Designing a minibinder for a DUF4926 domain-containing protein

Target sequence: MFQEHELAVLVHDLPEDGLAAGDVGTVVGVYSDHLAYEAEFMTTNGTTVAVKTLEADSIRPRSASEITHVREVALPPDDDRRPPVTAQ

Starting minibinder: SMSPKEEKLAKFLEELADFFIKRILRSGRVTDEQLVSQAETLVKIIMKAAEELGISPADAIDMFLDYAKKNYPDVVFSEKMLEVFEKAKKALQ

A model of the two together, with the target as the first chain:
């Protein structure tokens, strides 16, 4: 069970987002039935890679016995990103 | 009037829709592939919540979309996102 601001570890790859199992995100939203969470994954310089709605079993807490590792991500170039939805 | 289970599902679906739409509007640019992936995950979550409460998953998808349309009338989902929701409803029938 996660609370806002806790760190969460992906248990699956999310290749569409450039994310991999073992990547660490921050919980930014908790839903009332605990079936899902919102998590933000950022580079060390604060660039957001993705904000994801995740099924609860797609993330796990860090273990106290884990060593922190880093992974370099490839982000899409900014000109390949598009606005998600426009108002009409 | 809705049953207690329907009210619980509606509250969850409203929270899910509120965050999804506000995040899309505020989070900047995303690719079409990311949007489709997010919609696919939303469908799975919606269906699981409905099934746990004994409510039709297809009805829950409609409840989510109806809430979004009523509360965010200026927001239009892309055709690719809508196809995800429609395909899921079709597969349930």
């Amino acid at each position: 069970m996660f609370q806002e601001h806790e760190l969460a570890v992906l248990v699956h790859d999310l290749p569409e987002d450039g994310l991999a199992a073992g990547d660490v995100g921050t919980v930014v939203g908790v839903y009332s039935d605990h079936l899902a969470y919102e998590a933000e994954f950022m580079t060390t310089n604060g660039t957001t890679v993705a904000v994801k709605t995740l099924e609860a079993d797609s993330i796990r807490p860090r273990s106290a016995s884990e060593i922190t590792h880093v992974r370099e991500v490839a982000l899409p170039p900014d000109d390949d990103r598009r606005p998600p939805v426009t108002a009409q | 009037s809705m049953s207690p289970k329907e009210e619980k599902l509606a509250k969850f679906l409203e929270e899910l829709a509120d965050f999804f739409i506000k995040r899309i509007l505020r989070s900047g640019r995303v690719t079409d592939e990311q949007l489709v992936s997010q919609a696919e995950t939303l469908v799975k979550i919606i269906m699981k919540a409905a099934e746990e409460l004994g409510i039709s998953p297809a009805d829950a998808i409609d409840m989510f979309l109806d809430y979004a349309k009523k509360n965010y009338p200026d927001v239009v989902f892309s055709e690719k996102m809508l196809e995800v929701f429609e395909k899921a409803k079709k597969a349930l029938q």

All structures and binding outcomes described here are computer predictions, not laboratory measurements.

1. The starting design is the first baseline, against which variants are judged. Its S37, in helix 2, rests against the target's E16. Is binding preserved in the S37→Y variant? Prediction: No, it is reduced. The variant cannot be placed on the target with confidence, so its contacts are unknown. A spot that suits a small serine may lack room for an aromatic ring. S37 stays.

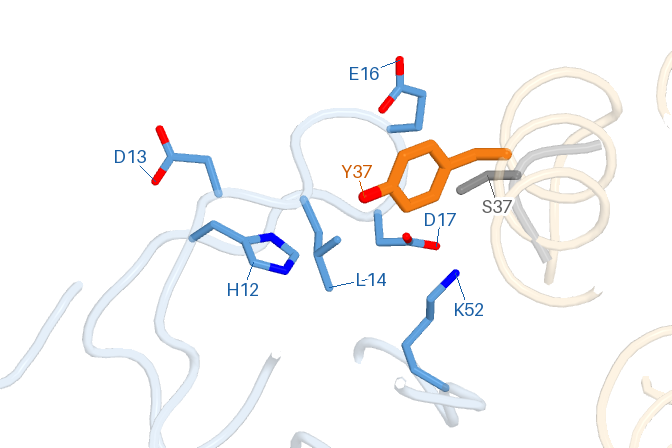
S37→Y near target E16, D17 and K52, with the old side chain gray, the new one orange and target residues blue. Here and below, any dashes link polar atoms that lie close in one sampled model; the description keeps to bonds found in a majority of the models.

2. Binder Q34, also in helix 2, lies against target E16 and hydrogen-bonds to D17. Is Q34→K worth making? Prediction: Probably not; binding is expected to fall. No reliable bound structure emerges. Lysine might seem a natural partner for acidic residues, but the length and hydrogen-bonding geometry of glutamine may matter more here than charge. Q34 stays.

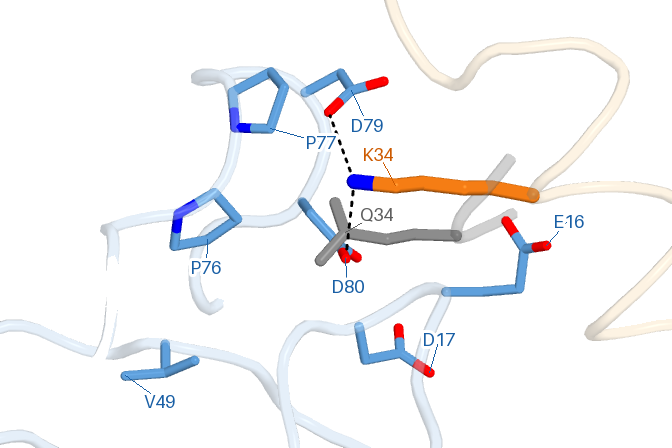
Q34→K with target E16, D17, D79 and D80.

3. Q38, in the binder's helix 2, only grazes target K52. Is Q38→W bad news for binding? Prediction: Yes, it is expected to weaken binding. The position of the binder on the target becomes uncertain. A light contact need not mean spare room, and tryptophan may be too bulky beside this target strand. The baseline is unchanged.

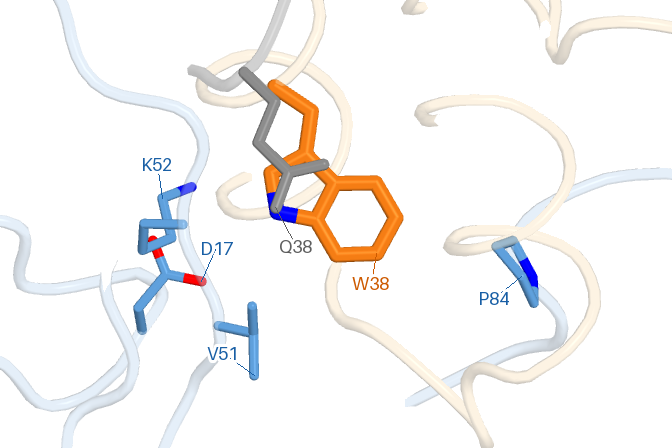
Q38→W with target D17, V51, K52 and P84.

4. Binder D74, in a loop, touches target A87 and forms a backbone-to-backbone hydrogen bond with Q88. Does binding hold up with D74→N? Prediction: Yes, it is essentially preserved. N74 loses the A87 contact but keeps the backbone bond, which plausibly has little need of the side chain's charge. With no clear gain, the substitution is not carried forward.

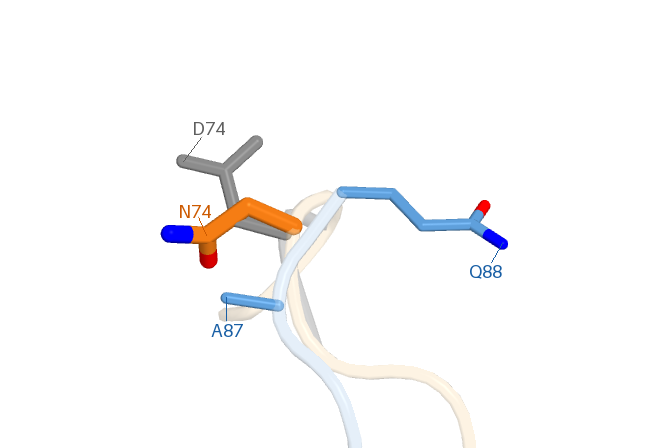
D74→N beside target A87 and Q88.

5. F19, in the binder's helix 1, presses against E38 and V51 on the target's strands. Is F19→V worth it? Prediction: Probably, yes; a gain in binding is expected. V19 keeps the E38 contact and trades V51 for target Y31, while binder R23 gains a hydrogen bond to target T53. The smaller hydrophobic side chain may let the helix settle more comfortably. This variant becomes the baseline.

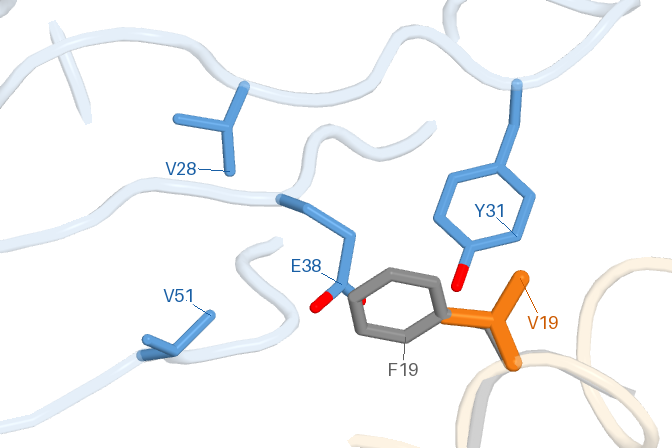
F19→V among target V28, Y31, E38 and V51.

6. Binder E52, in helix 2, leans on L35 in a target loop. Would E52→K hurt binding? Prediction: No, it should neither hurt nor help. K52 only brushes L35. Elsewhere, binder K8 gains a salt bridge to target D33, and binder F12 shifts from D33 to L35. Tolerance of a reversed charge suggests that position 52 is peripheral. E52 stays.

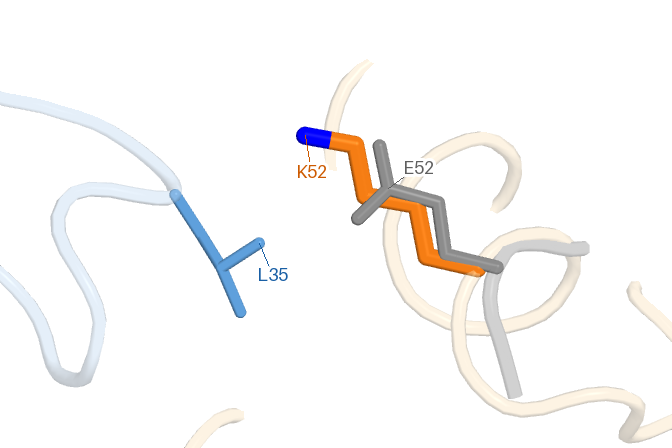
E52→K next to target L35.

7. R23, in the binder's helix 1, forms a salt bridge with target E38, lies against V51, and hydrogen-bonds to the V51 backbone and to T53. Is binding preserved with R23→K? Prediction: No, it is greatly reduced. The model finds no dependable placement for this variant. Lysine keeps the positive charge, so charge alone does not explain the loss, and no contacts are available to settle the cause. The baseline keeps R23.

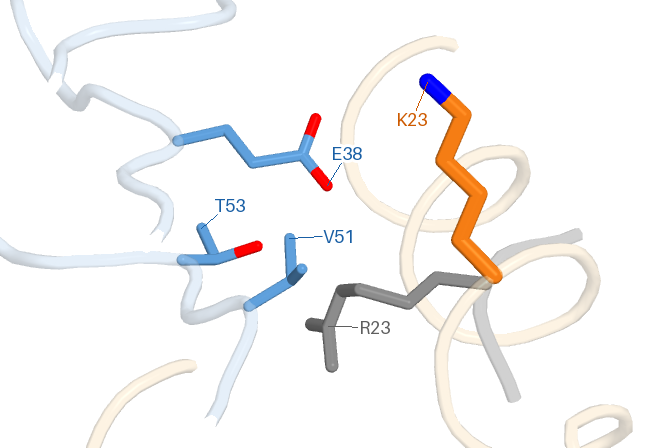
R23→K with target E38, V51 and T53.

8. Binder L16, in helix 1, sits against the ring of target Y31. Is L16→E a useful substitution? Prediction: Probably not; binding is expected to fall sharply. No trustworthy complex is obtained. Glutamate would put a charge where leucine offers a nonpolar surface, and shielding that charge from water is likely costly. L16 stays.

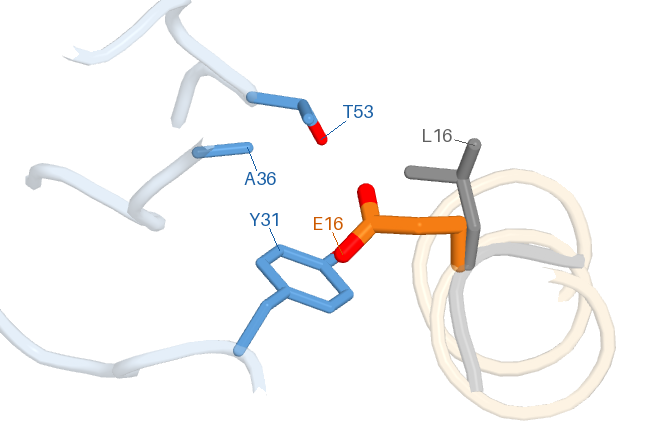
L16→E, laid onto the baseline's pose, with target Y31, A36 and T53.

9. L53, in the binder's helix 2, has no lasting contact with the target. Is L53→Y bad news? Prediction: No, it is good news, with stronger binding expected. Y53 hydrogen-bonds to target D33 and rests on L35, and binder F12 gains contacts with L35 and A36 while leaving D33. Tyrosine seems to suit this mixed loop, offering a hydroxyl to the acid and a ring to the leucine. The baseline now carries F19→V/L53→Y.

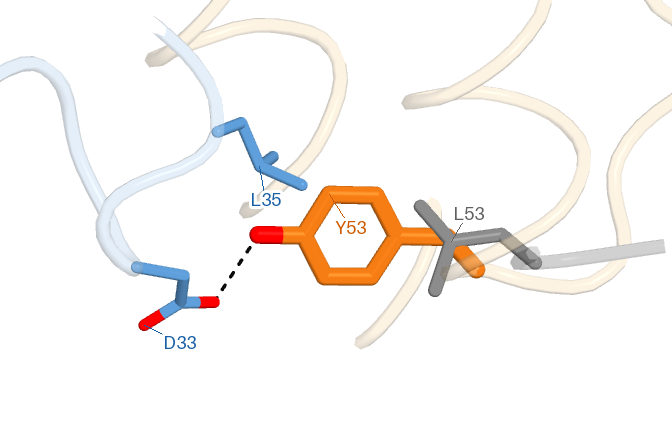
L53→Y beside target D33 and L35.

10. Binder K44, in helix 2, lies alongside target E55. Is binding maintained in the K44→Y variant? Prediction: No, it is weakened. Y44 still touches E55, and binder I45 gains a contact with target T53, but binder Q34 loses its hold on E16 and D17. That loss, perhaps together with the removal of a positive charge near E55, could account for the decline. K44 stays.

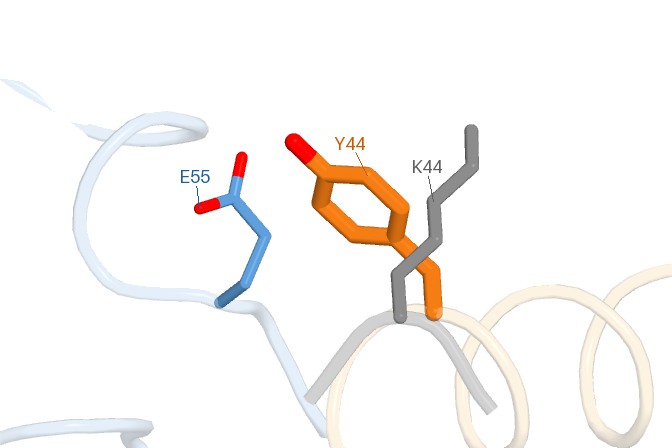
K44→Y next to target E55.

11. In the binder's helix 1, D18 makes no persistent target contact, while R23 forms a salt bridge with target E38, touches V51 and hydrogen-bonds to T53. Is D18→N/R23→K worth making? Prediction: Yes, a large gain in binding is expected. N18 still has no regular partner on the target. K23 keeps the salt bridge and the T53 bond and hydrogen-bonds to the V51 backbone, while binder Q38 and L42 come to rest on T53. R23→K alone fared badly in variant 7, but that baseline lacked both N18 and Y53, so context evidently matters. Removing D18's charge might help against an acidic target, though neither substitution can be credited separately. Both enter the baseline.

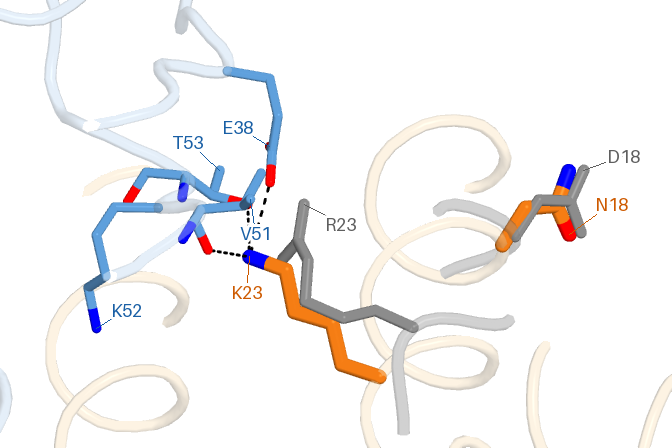
D18→N/R23→K with target E38, V51, K52 and T53.

12. Binder D32 has no stable contact with the target, and E52 now only skims target L35; both are in helix 2. Does D32→E/E52→K harm binding? Prediction: No, it is about neutral. E32 remains unengaged and K52 settles against L35. The binder shifts on the target, and its K48 forms a salt bridge with target E55. As in variant 6, an added salt bridge brings no clear benefit, perhaps because water competes for surface charges. Neither substitution is kept.

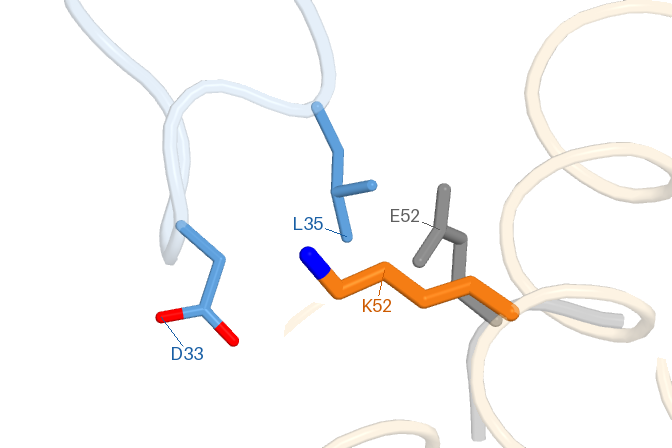
E52→K with target D33 and L35.

13. Binder K23 pairs with target E38 and hydrogen-bonds to the V51 backbone and T53, while binder Q34 touches E16 and hydrogen-bonds to D17. Is binding preserved with K23→L/Q34→N? Prediction: No, it drops steeply. L23 makes no sustained contact, and N34 hardly reaches E16 and D17. Leucine's side chain can form neither salt bridges nor hydrogen bonds, and asparagine is one carbon shorter than glutamine. Either could be responsible, and new hydrogen bonds from binder Q38 to target K52 and T53 apparently do not compensate. The baseline stands.

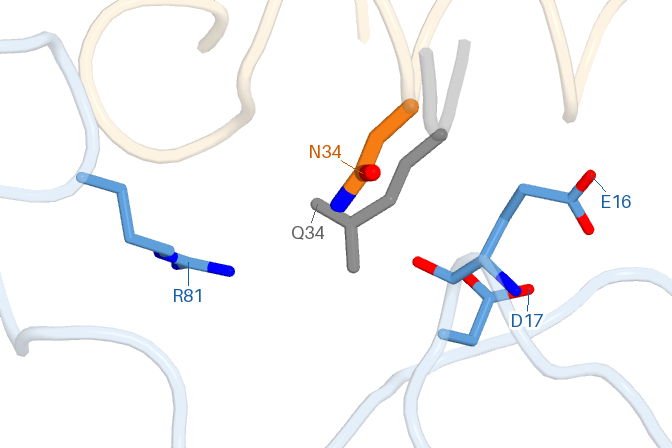
Q34→N with target E16, D17 and R81.

14. E15, in the binder's helix 1, lies against target Y31 and hydrogen-bonds to both the side chain and backbone of S32. Binder Q34 engages target E16 and D17. Is E15→M/Q34→T worth it? Prediction: Probably not; much weaker binding is expected. M15 keeps the Y31 contact but loses the bonds to S32, and the short T34 only grazes E16 and D17. Binder V19 also parts from Y31. Lost polar contacts are a likely cause, though the two substitutions cannot be weighed separately. Both are dropped.

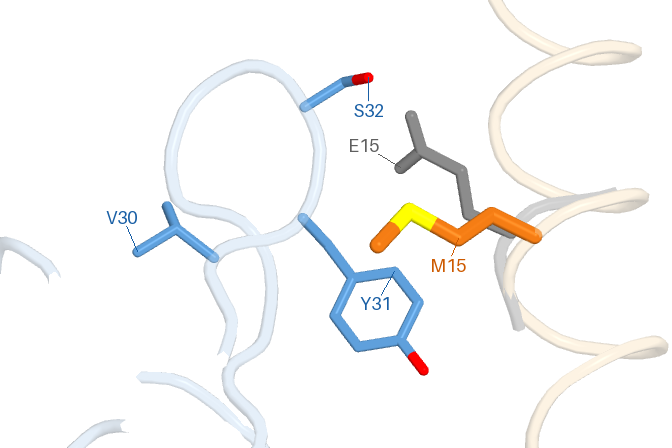
E15→M beside target V30, Y31 and S32.

15. Binder Y53 hydrogen-bonds to target D33 and rests on L35. Is Y53→N bad news for binding? Prediction: Yes, a large loss is expected. N53 scarcely touches D33 and no longer contacts L35, and binder E52 now sits close to the like charge of D33. Asparagine can donate hydrogen bonds, but it seems to lack the reach and broad ring that let tyrosine engage this loop. Y53 stays.

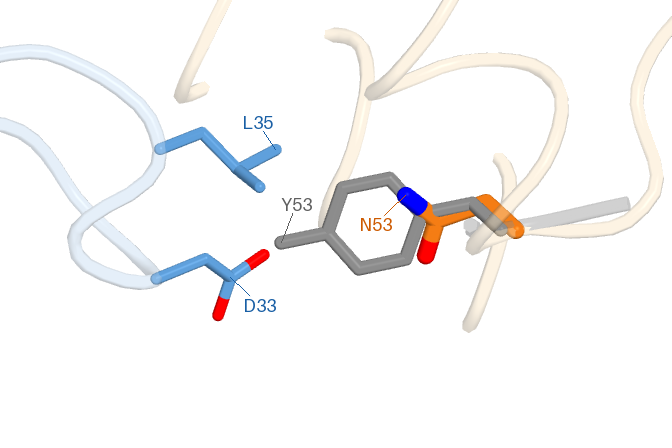
Y53→N with target D33 and L35.

16. E33, in the binder's helix 2, makes only glancing contact with target E16. Is binding preserved in the E33→K variant? Prediction: Yes, it is essentially unchanged. K33 touches E16 just as lightly. Turning like charges into opposite ones looks attractive, but these side chains probably meet too loosely for it to matter. The substitution is not adopted.

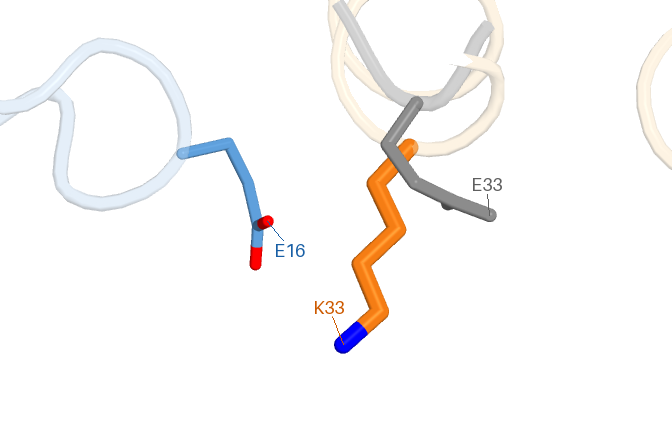
E33→K near target E16.

17. Binder D32, in helix 2, has no consistent partner on the target. Is D32→E worthwhile on its own? Prediction: Not for binding; no real change is expected. E32 finds no partner either, although binder Q34 gains a hydrogen bond to the backbone of target E16. Lengthening an acidic side chain that lies outside the interface probably changes little. D32 stays.

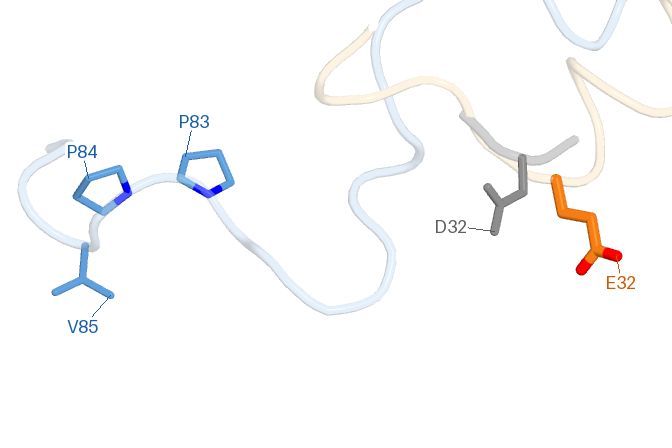
D32→E with target P83, P84 and V85.

The best design overall is variant 11, which carries D18→N/F19→V/R23→K/L53→Y. Its interface is modelled with confidence, and it is predicted to bind far better than the starting design.

Final minibinder: SMSPKEEKLAKFLEELANVFIKKILRSGRVTDEQLVSQAETLVKIIMKAAEEYGISPADAIDMFLDYAKKNYPDVVFSEKMLEVFEKAKKALQ

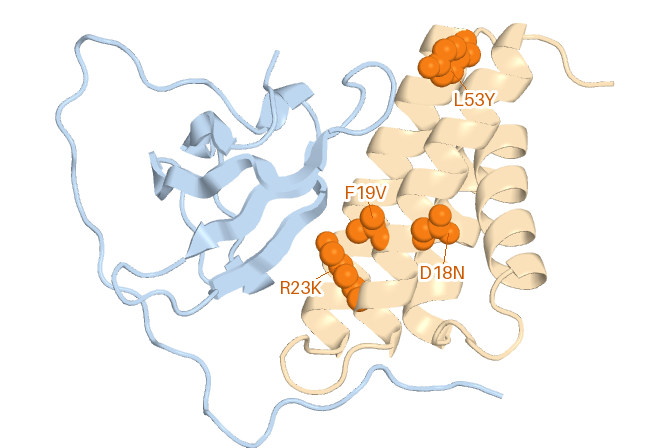
The final complex, with the target pale blue, the binder pale orange and side chains that differ from the start as orange spheres.

The predictions favor a binder that meets this target with two helices. On helix 1, hydrophobic F12, L16 and V19 gather around target Y31, with valine preferred to phenylalanine at 19, and E15 hydrogen-bonds to target S32. Position 23 appears to need a positive hydrogen-bond donor for target E38, T53 and the V51 backbone. Lysine serves in the design that also has N18 and Y53, but fares badly without that pair.

On helix 2, the predictions favor glutamine at 34 and a small serine at 37, facing target E16 and D17. Binder Q38 and L42 meet target T53, K44 and I45 lie against target E55, and tyrosine at binder position 53 spans target D33 and L35.

They argue against large aromatics at binder positions 37, 38 and 44, an acid at 16, and a short polar residue at 53. Every variant that replaces Q34 is predicted to bind less well, although only lysine is tried alone. Reversing the charge at 33 or 52, or making conservative substitutions at 32 or 74, offers no clear predicted gain.